The binder covers a mixed surface on its target, a BTB/POZ domain protein from Rhizoctonia solani AG-3: an exposed strand, polar loops beside it, and helices bearing both hydrophobic and charged side chains. All structures and binding effects described here are computed, not measured.

Target sequence: MLSTEPDSTLFHPPTGGDLTLRASDGTEFKVHSLLLHIASSVFADMFQVGTNNHRVVDLAEDSQTLSLMLEHIYPVKSPTIDSFDKLESCLTVAQKYDIKGMMGNLDAELRCGAKSELVAGDPLRACVLADSFGLSEAGKVLARLVDWKTQLLTPEALTRLRTFPVEYVI

Starting minibinder, 72 residues: MPSLPEFLLRYLRRRLRRFFKPRRILAIVEDPDSPFVFFYLETEGGNILIDGLTRREYRRVVREYRREVRRQ

Here is the predicted structure of the unmutated complex.
Amino acid sequence: MLSTEPDSTLFHPPTGGDLTLRASDGTEFKVHSLLLHIASSVFADMFQVGTNNHRVVDLAEDSQTLSLMLEHIYPVKSPTIDSFDKLESCLTVAQKYDIKGMMGNLDAELRCGAKSELVAGDPLRACVLADSFGLSEAGKVLARLVDWKTQLLTPEALTRLRTFPVEYVI
Amino acid sequence: MPSLPEFLLRYLRRRLRRFFKPRRILAIVEDPDSPFVFFYLETEGGNILIDGLTRREYRRVVREYRREVRRQ
């Protein structure tokens, strides 16, 4: 019986962090508050309402999502996004915490979608996600990758298209 | 009848369940460029907790509050 390969390696920020982020699962990340302040208006606002005694910030996201968020904030190699669940988590956290740099990087990756095995494997799902996060130009690029003849022949695809802008369908 | 912030705190306690125990609201921040309304909370452990509700969810909770006020 093959064992499940451990693939969840959490990001370890460099030493010298002055702030602790605590995920919903209790995992703690010692981070650099200046990087959060620069990257996210939500964290910038948090620093204005908190007191000097607050050293721990609790967040509703799990450790996997926070790890991905931090990898996009820190000047490190971009994480591999190998599932649509991870992609949606990244888009959600980038939007929620107003991390414009992260959102811009995700937008650029989606626009290069033909080079991504994930996106190329289901460009309609990628297109719907991009549109739902307001990435309309990425959505248009991704729509050109979709095999619309095959998609329009299935009832599941028609359900997915009901909320989708008609101008994307050819 | 509780105030709107007290009602919101009760809602947030249910939403956050046993993982976080918010004690009070430090700030409610609405950013016109964000689809979220942000709550900066203090937990019973003395930490800051950040939680965001979508604007749709926030409006739904406020409407529920207003219905409760009318019943009183």

At the start, the binder's third strand pairs with the target's backbone at V56 and D58, while its second strand lays aromatic side chains against the helices. Each step modifies the reference, meaning the best design so far, and is compared with it.

## Step 1: P35E, N47D, I48M, D51Y

Do P35E, N47D, I48M and D51Y improve binding, or are they a liability?

Prediction: They are a serious liability. In the reference, binder loop residue P35 rests on target Q95. On the binder's third strand, N47 hydrogen-bonds to target D58, I48 contacts target M46 and H54, and D51 has no steady partner. The variant cannot be placed reliably. An aspartate facing D58 may be repelled, but no single substitution can be blamed.

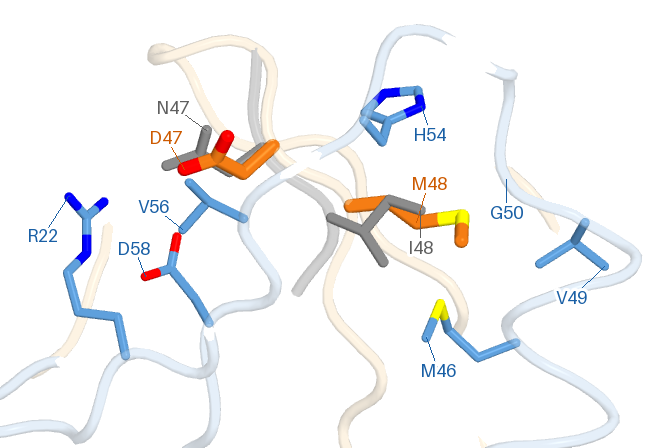
I48M and N47D overlaid on the reference pose near target M46, H54 and D58, with old side chains gray, new ones orange and target residues blue. The close-ups each come from a single predicted structure, whose polar contacts are dashed; the description keeps to bonds found in a majority of the models.

## Step 2: V29A, F36L, N47E, I50V

Is it true that V29A, F36L, N47E and I50V leave binding unaffected?

Prediction: No, binding drops sharply, and the pose becomes uncertain. In the reference, binder V29 grazes target D45, F36 lies against target Q95 and K96, and I50 nestles among target F43, M46, V57 and L59. Shrinking these binder residues probably sacrifices packing, while E47 again brings an acid toward target D58.

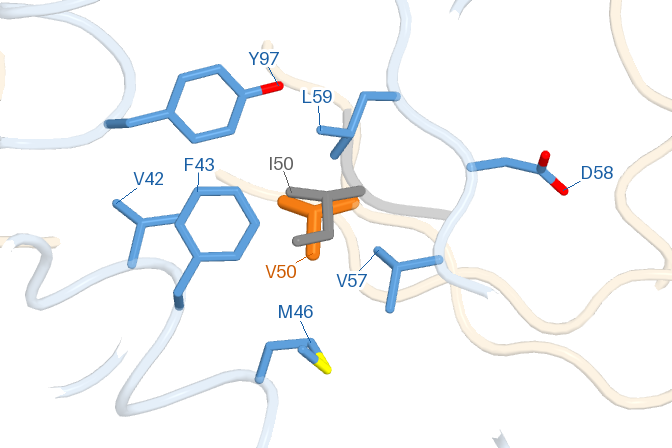
I50V overlaid on the reference pose, among target F43, M46, V57 and L59.

## Step 3: F20A, F36I, F38M, N47Q

Suppose we order the variant with F20A, F36I, F38M and N47Q. Should it bind better or worse?

Prediction: Much worse. The binder gives up rings that cover target D58 and L59 (F20), Q95 and K96 (F36), and V42 and K96 (F38), and lengthens the amide facing D58. Losing those broad surfaces is a plausible cause, though no dependable pose confirms it.

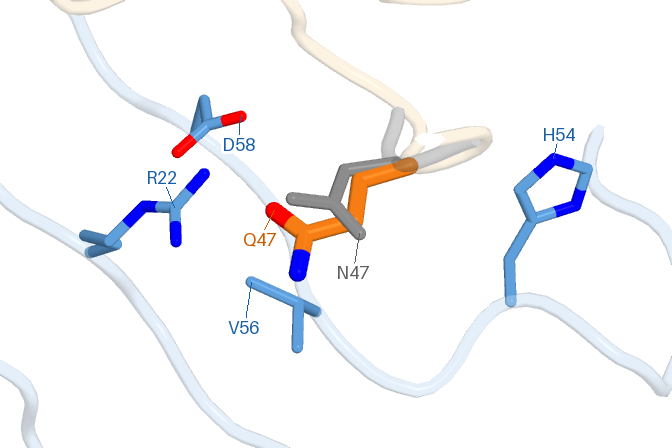
N47Q overlaid on the reference pose, near target R22, V56 and D58.

## Step 4: F19Y, F20Y, F36M, N47D

What do you think: do F19Y, F20Y, F36M and N47D hold the target more firmly?

Prediction: No, far less firmly. Binder loop residues F19, which brushes target S24, and F20 each gain only a hydroxyl. However, the binder also loses its ring at position 36 and points an acid toward target D58. Any of these could matter, and the new contacts are unresolved.

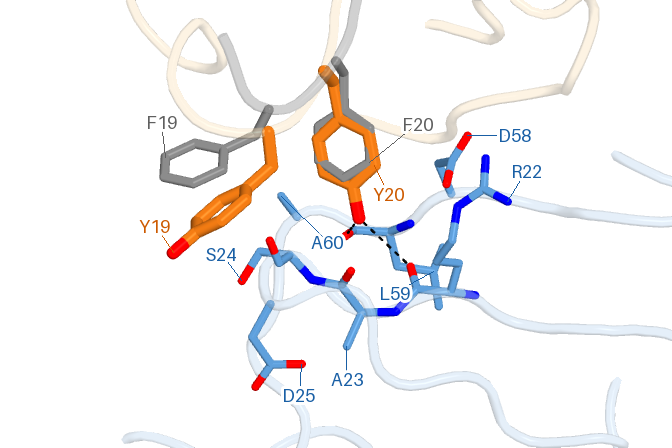
F20Y and F19Y near target S24, D58 and L59.

## Step 5: Y40I

Does Y40I alone help binding or hurt it?

Prediction: It hurts greatly. From the binder's second strand, Y40 lies against target D45 and M46 and hydrogen-bonds to the backbone of V42. Isoleucine yields no trustworthy pose, and this shorter, branched side chain probably cannot span the same helical surface.

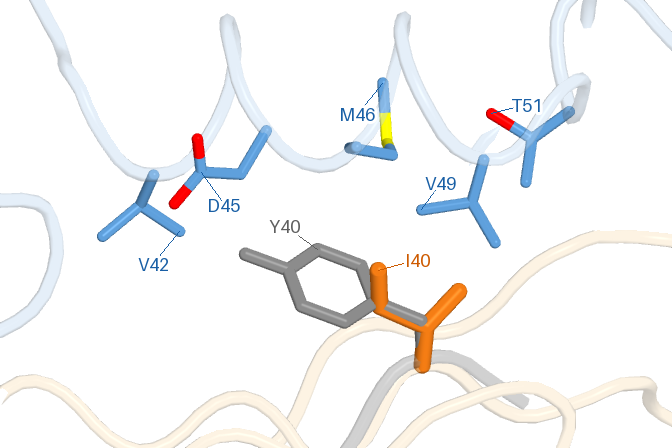
Y40I beside target V42, D45 and M46.

## Step 6: F20I, Y40H

Would binding be unchanged by F20I and Y40H?

Prediction: No, it falls. The variant's placement is uncertain, but histidine is smaller and more polar than tyrosine and may cover target M46 less well. Isoleucine may likewise be a poor replacement for the ring over target D58 and L59.

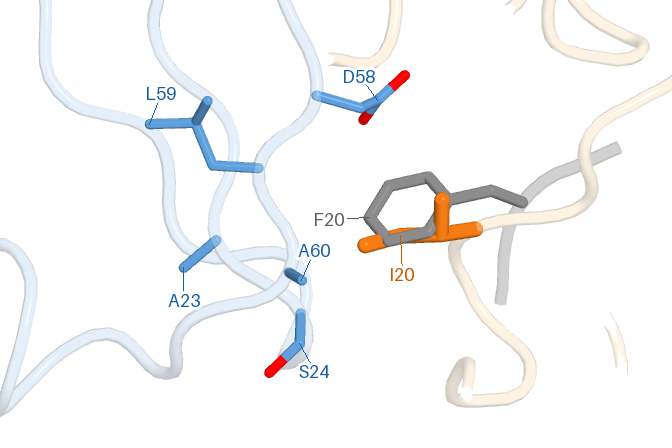
F20I near target S24, D58 and L59.

## Step 7: F20T, F38D, L49Y, D51I

If we make F20T, F38D, L49Y and D51I, should we expect better or worse binding?

Prediction: Far worse, so the starting design remains the reference. Binder L49 originally leans on target D58, while D51 has no lasting contact. Removing the F20 ring and replacing F38 with a charge beside hydrophobic target V42 both look costly, although without a reliable pose this is inference.

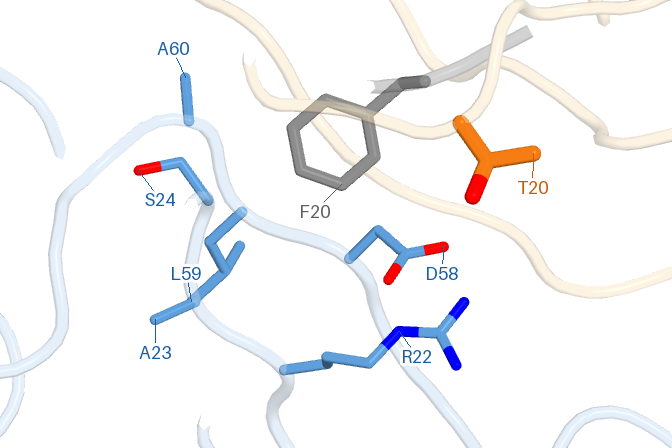
F20T overlaid on the reference pose, near target D58 and L59.

## Step 8: R17A, F19R, S34K, F36W

Is the target bound more firmly after R17A, F19R, S34K and F36W?

Prediction: Yes, more firmly, and all four substitutions enter the reference. Where F19 only skims target S24, binder R19 hydrogen-bonds to the backbone of A23 and S24 and forms a salt bridge with D58, despite lying against the target's positive R22. Unlike the serine it replaces, binder K34 reaches the target, hydrogen-bonding to S41 and pairing with D98.

Binder W36 keeps the packing against target Q95 and K96 and adds a hydrogen bond to Q95. Binder position 17 has no steady contact either way, and I48 loses its backbone bond to target V56. The added polar contacts probably outweigh that loss, but the credit belongs to the group.

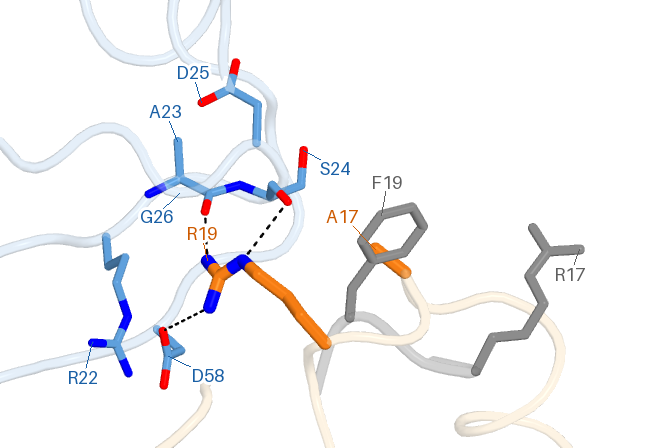
F19R and R17A with target R22, A23, S24 and D58.

## Step 9: L16R, K34I

Are L16R and K34I an asset or a liability?

Prediction: A liability. Binder loop residue L16 only just reaches target A60, whereas K34 engages target S41 and D98. Isoleucine can supply neither that hydrogen bond nor that salt bridge, a likely cost, though the pose is uncertain and L16R may contribute.

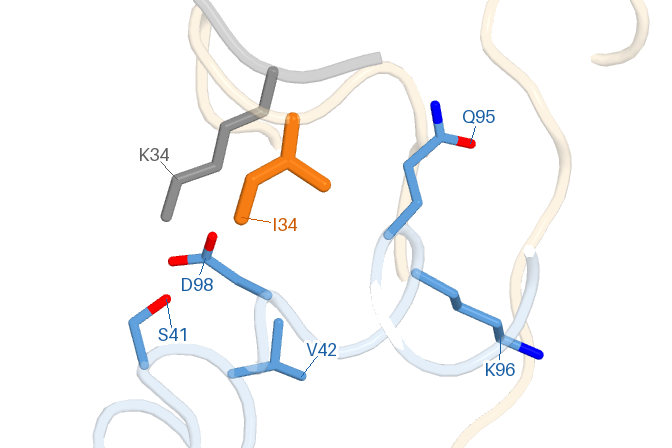
K34I near target S41 and D98.

## Step 10: I48L

Is it true that I48L makes no difference to binding?

Prediction: No, binding rises greatly, and L48 is carried forward. Leucine retains the contact with target M46 and the backbone bond to D58 but leaves H54. Binder Y40 also loses its hydrogen bond to target V42, and N47 its packing against target V56. These contacts do not explain the gain. Perhaps moving the side chain's branch point outward eases the fit.

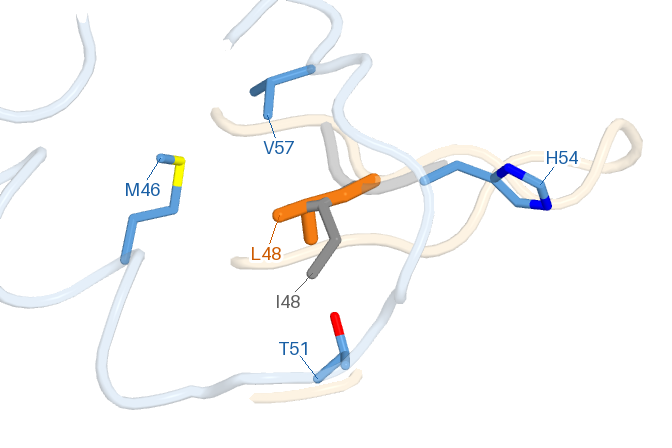
I48L among target M46, T51, H54 and V57.

## Step 11: K34L

Before ordering K34L, should we expect it to bind better or worse than the reference?

Prediction: Much worse, with no convincing pose. This substitution isolates the binder's loop lysine. Its charged tip suits target S41 and D98, and leucine presumably fails because it offers those polar groups no partner.

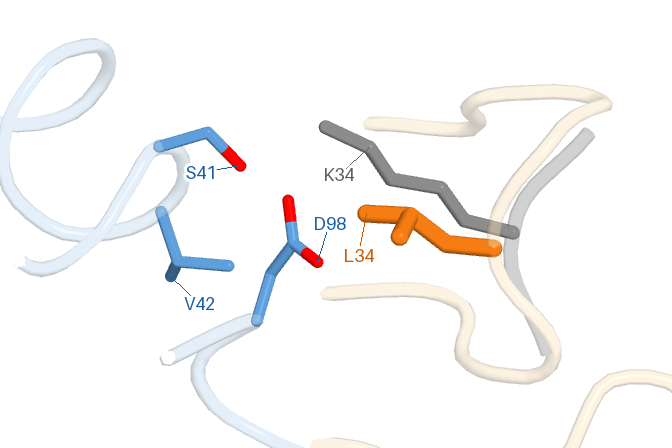
K34L beside target S41, V42 and D98.

## Step 12: L16N, K34L

Would you expect L16N together with K34L to tighten the hold on the target?

Prediction: No, the hold is far weaker. The binder again lacks the lysine facing target S41 and D98 and cannot be positioned with confidence. An asparagine at the marginal contact with target A60 does not make up for it.

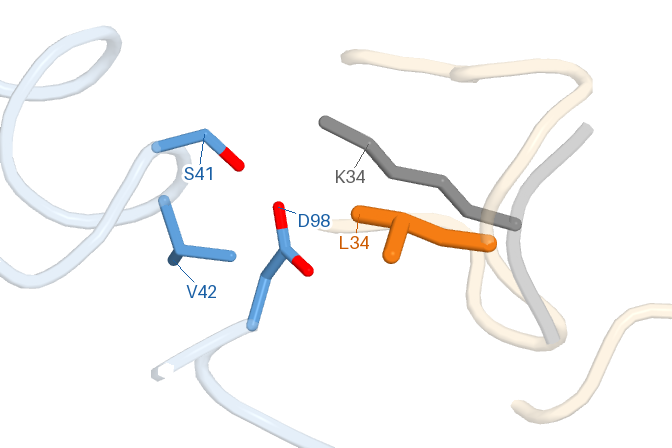
K34L with target S41, V42 and D98.

## Step 13: I50Y

Does I50Y strengthen binding or weaken it?

Prediction: Neither, and the reference keeps I50. Tyrosine preserves the backbone bond to target D58 and the contact with M46, trading L59 for packing and a hydrogen bond at V42. Meanwhile, binder L48 loses target M46, and binder D51 approaches the like-charged target E61. Gains and losses appear to cancel.

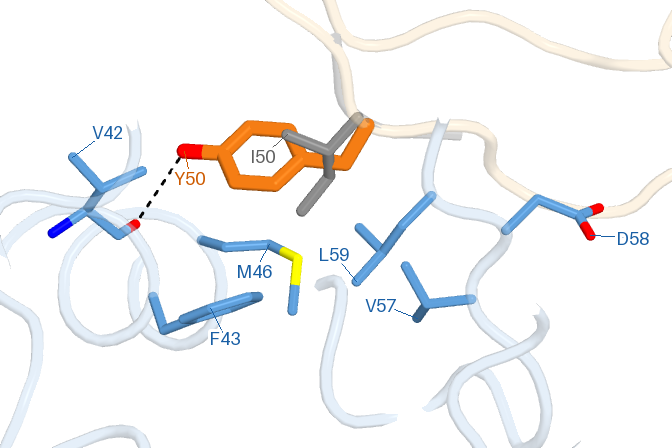
I50Y among target V42, M46, D58 and L59.

## Step 14: R19Q, L26Y, W36F, L49Y

Do R19Q, L26Y, W36F and L49Y leave binding where it is?

Prediction: Yes, essentially, and none is kept. Binder Q19 retains only a glancing contact with target S24, and F36 holds target K96 but loses T92 and Q95. In return, Y26 on the binder's first strand newly contacts target V49 and T51 and hydrogen-bonds to H54, and binder Y40 regains its bond to target V42. Binder Y49 covers target D58 and L59 as leucine does. New contacts may thus be masking losses elsewhere.

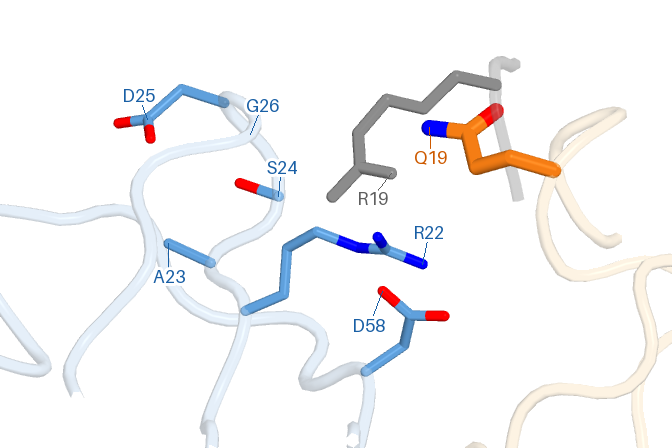
R19Q near target R22, S24 and D58.

## Step 15: R19E

Say we are considering R19E. Does it bind better or worse than the reference?

Prediction: Worse. Glutamate might seem a natural partner for target R22, yet it merely grazes S24. The binder loses the arginine's hydrogen bonds to the target's loop backbone and its salt bridge with D58. With target D25 also nearby, this patch seems to suit a positive hydrogen-bond donor better than an acid.

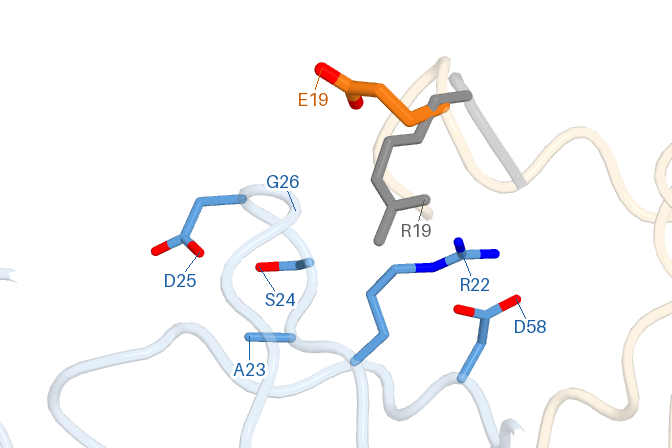
R19E near target R22, S24, D25 and D58.

## Step 16: F20Q, N47R

What is your guess: do F20Q and N47R leave the target more firmly bound?

Prediction: Yes, more firmly, and both are kept. Binder Q20 stays against target S24 and exchanges the ring's packing for hydrogen bonds to D58 and the L59 backbone. Binder R47 turns a faint contact into a salt bridge with target D58, although it sits against the like-charged R22. Binder R19 gives up its own bridge and its bond to target A23, and now touches D25. The new polar pairing around target D58 probably explains the gain, though neither substitution is tested alone.

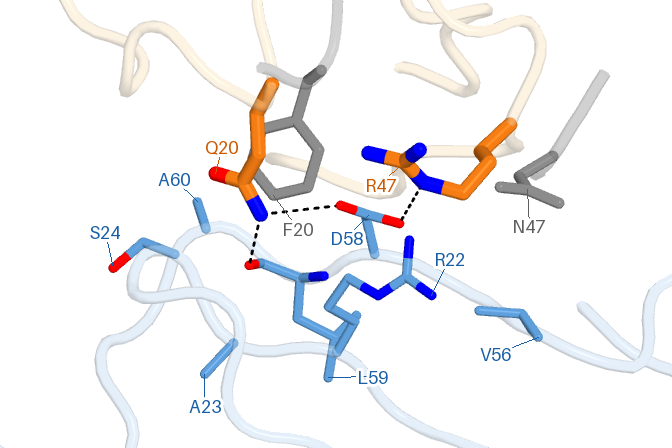
F20Q and N47R near target R22, S24, D58 and L59.

## What the target wants

The best design carries R17A, F19R, F20Q, S34K, F36W, N47R and I48L. It has a confidently modelled interface and is predicted to bind far better than the start.

Final sequence: MPSLPEFLLRYLRRRLARRQKPRRILAIVEDPDKPWVFFYLETEGGRLLIDGLTRREYRRVVREYRREVRRQ

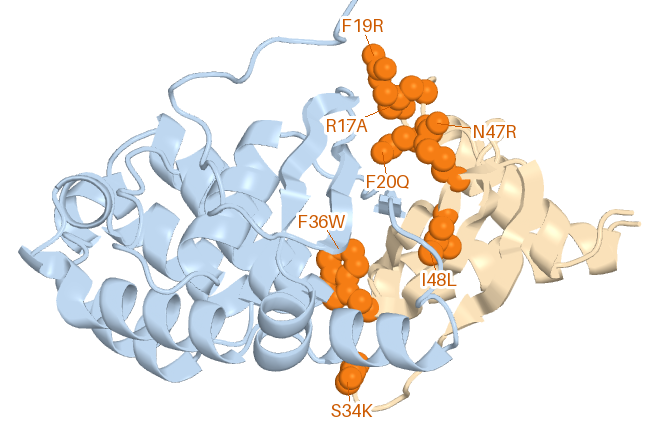
The final complex, with the target pale blue, the binder pale orange and side chains that differ from the start as orange spheres.

The predictions favor a binder strand that pairs with the backbone of target D58 through positions 48 and 50, with hydrophobic side chains at both. Leucine is strongly preferred to isoleucine at 48, while 50 accepts isoleucine or tyrosine. Around target D58 and the S24 loop, they favor hydrogen-bond donors: arginine at binder position 19, and glutamine at 20 together with arginine at 47.

Against the helices, the predictions favor lysine at binder position 34, near target S41 and D98, and tyrosine at 40, over target M46. Aromatic residues at binder positions 36 and 38 cover target Q95, K96 and V42, though their support comes only from combined substitutions.

The clearest things to avoid in the binder are leucine at 34, isoleucine at 40 and glutamate at 19, each of which lowers predicted binding on its own. Acids at 38 or 47 are also suspect, but appear only alongside other changes.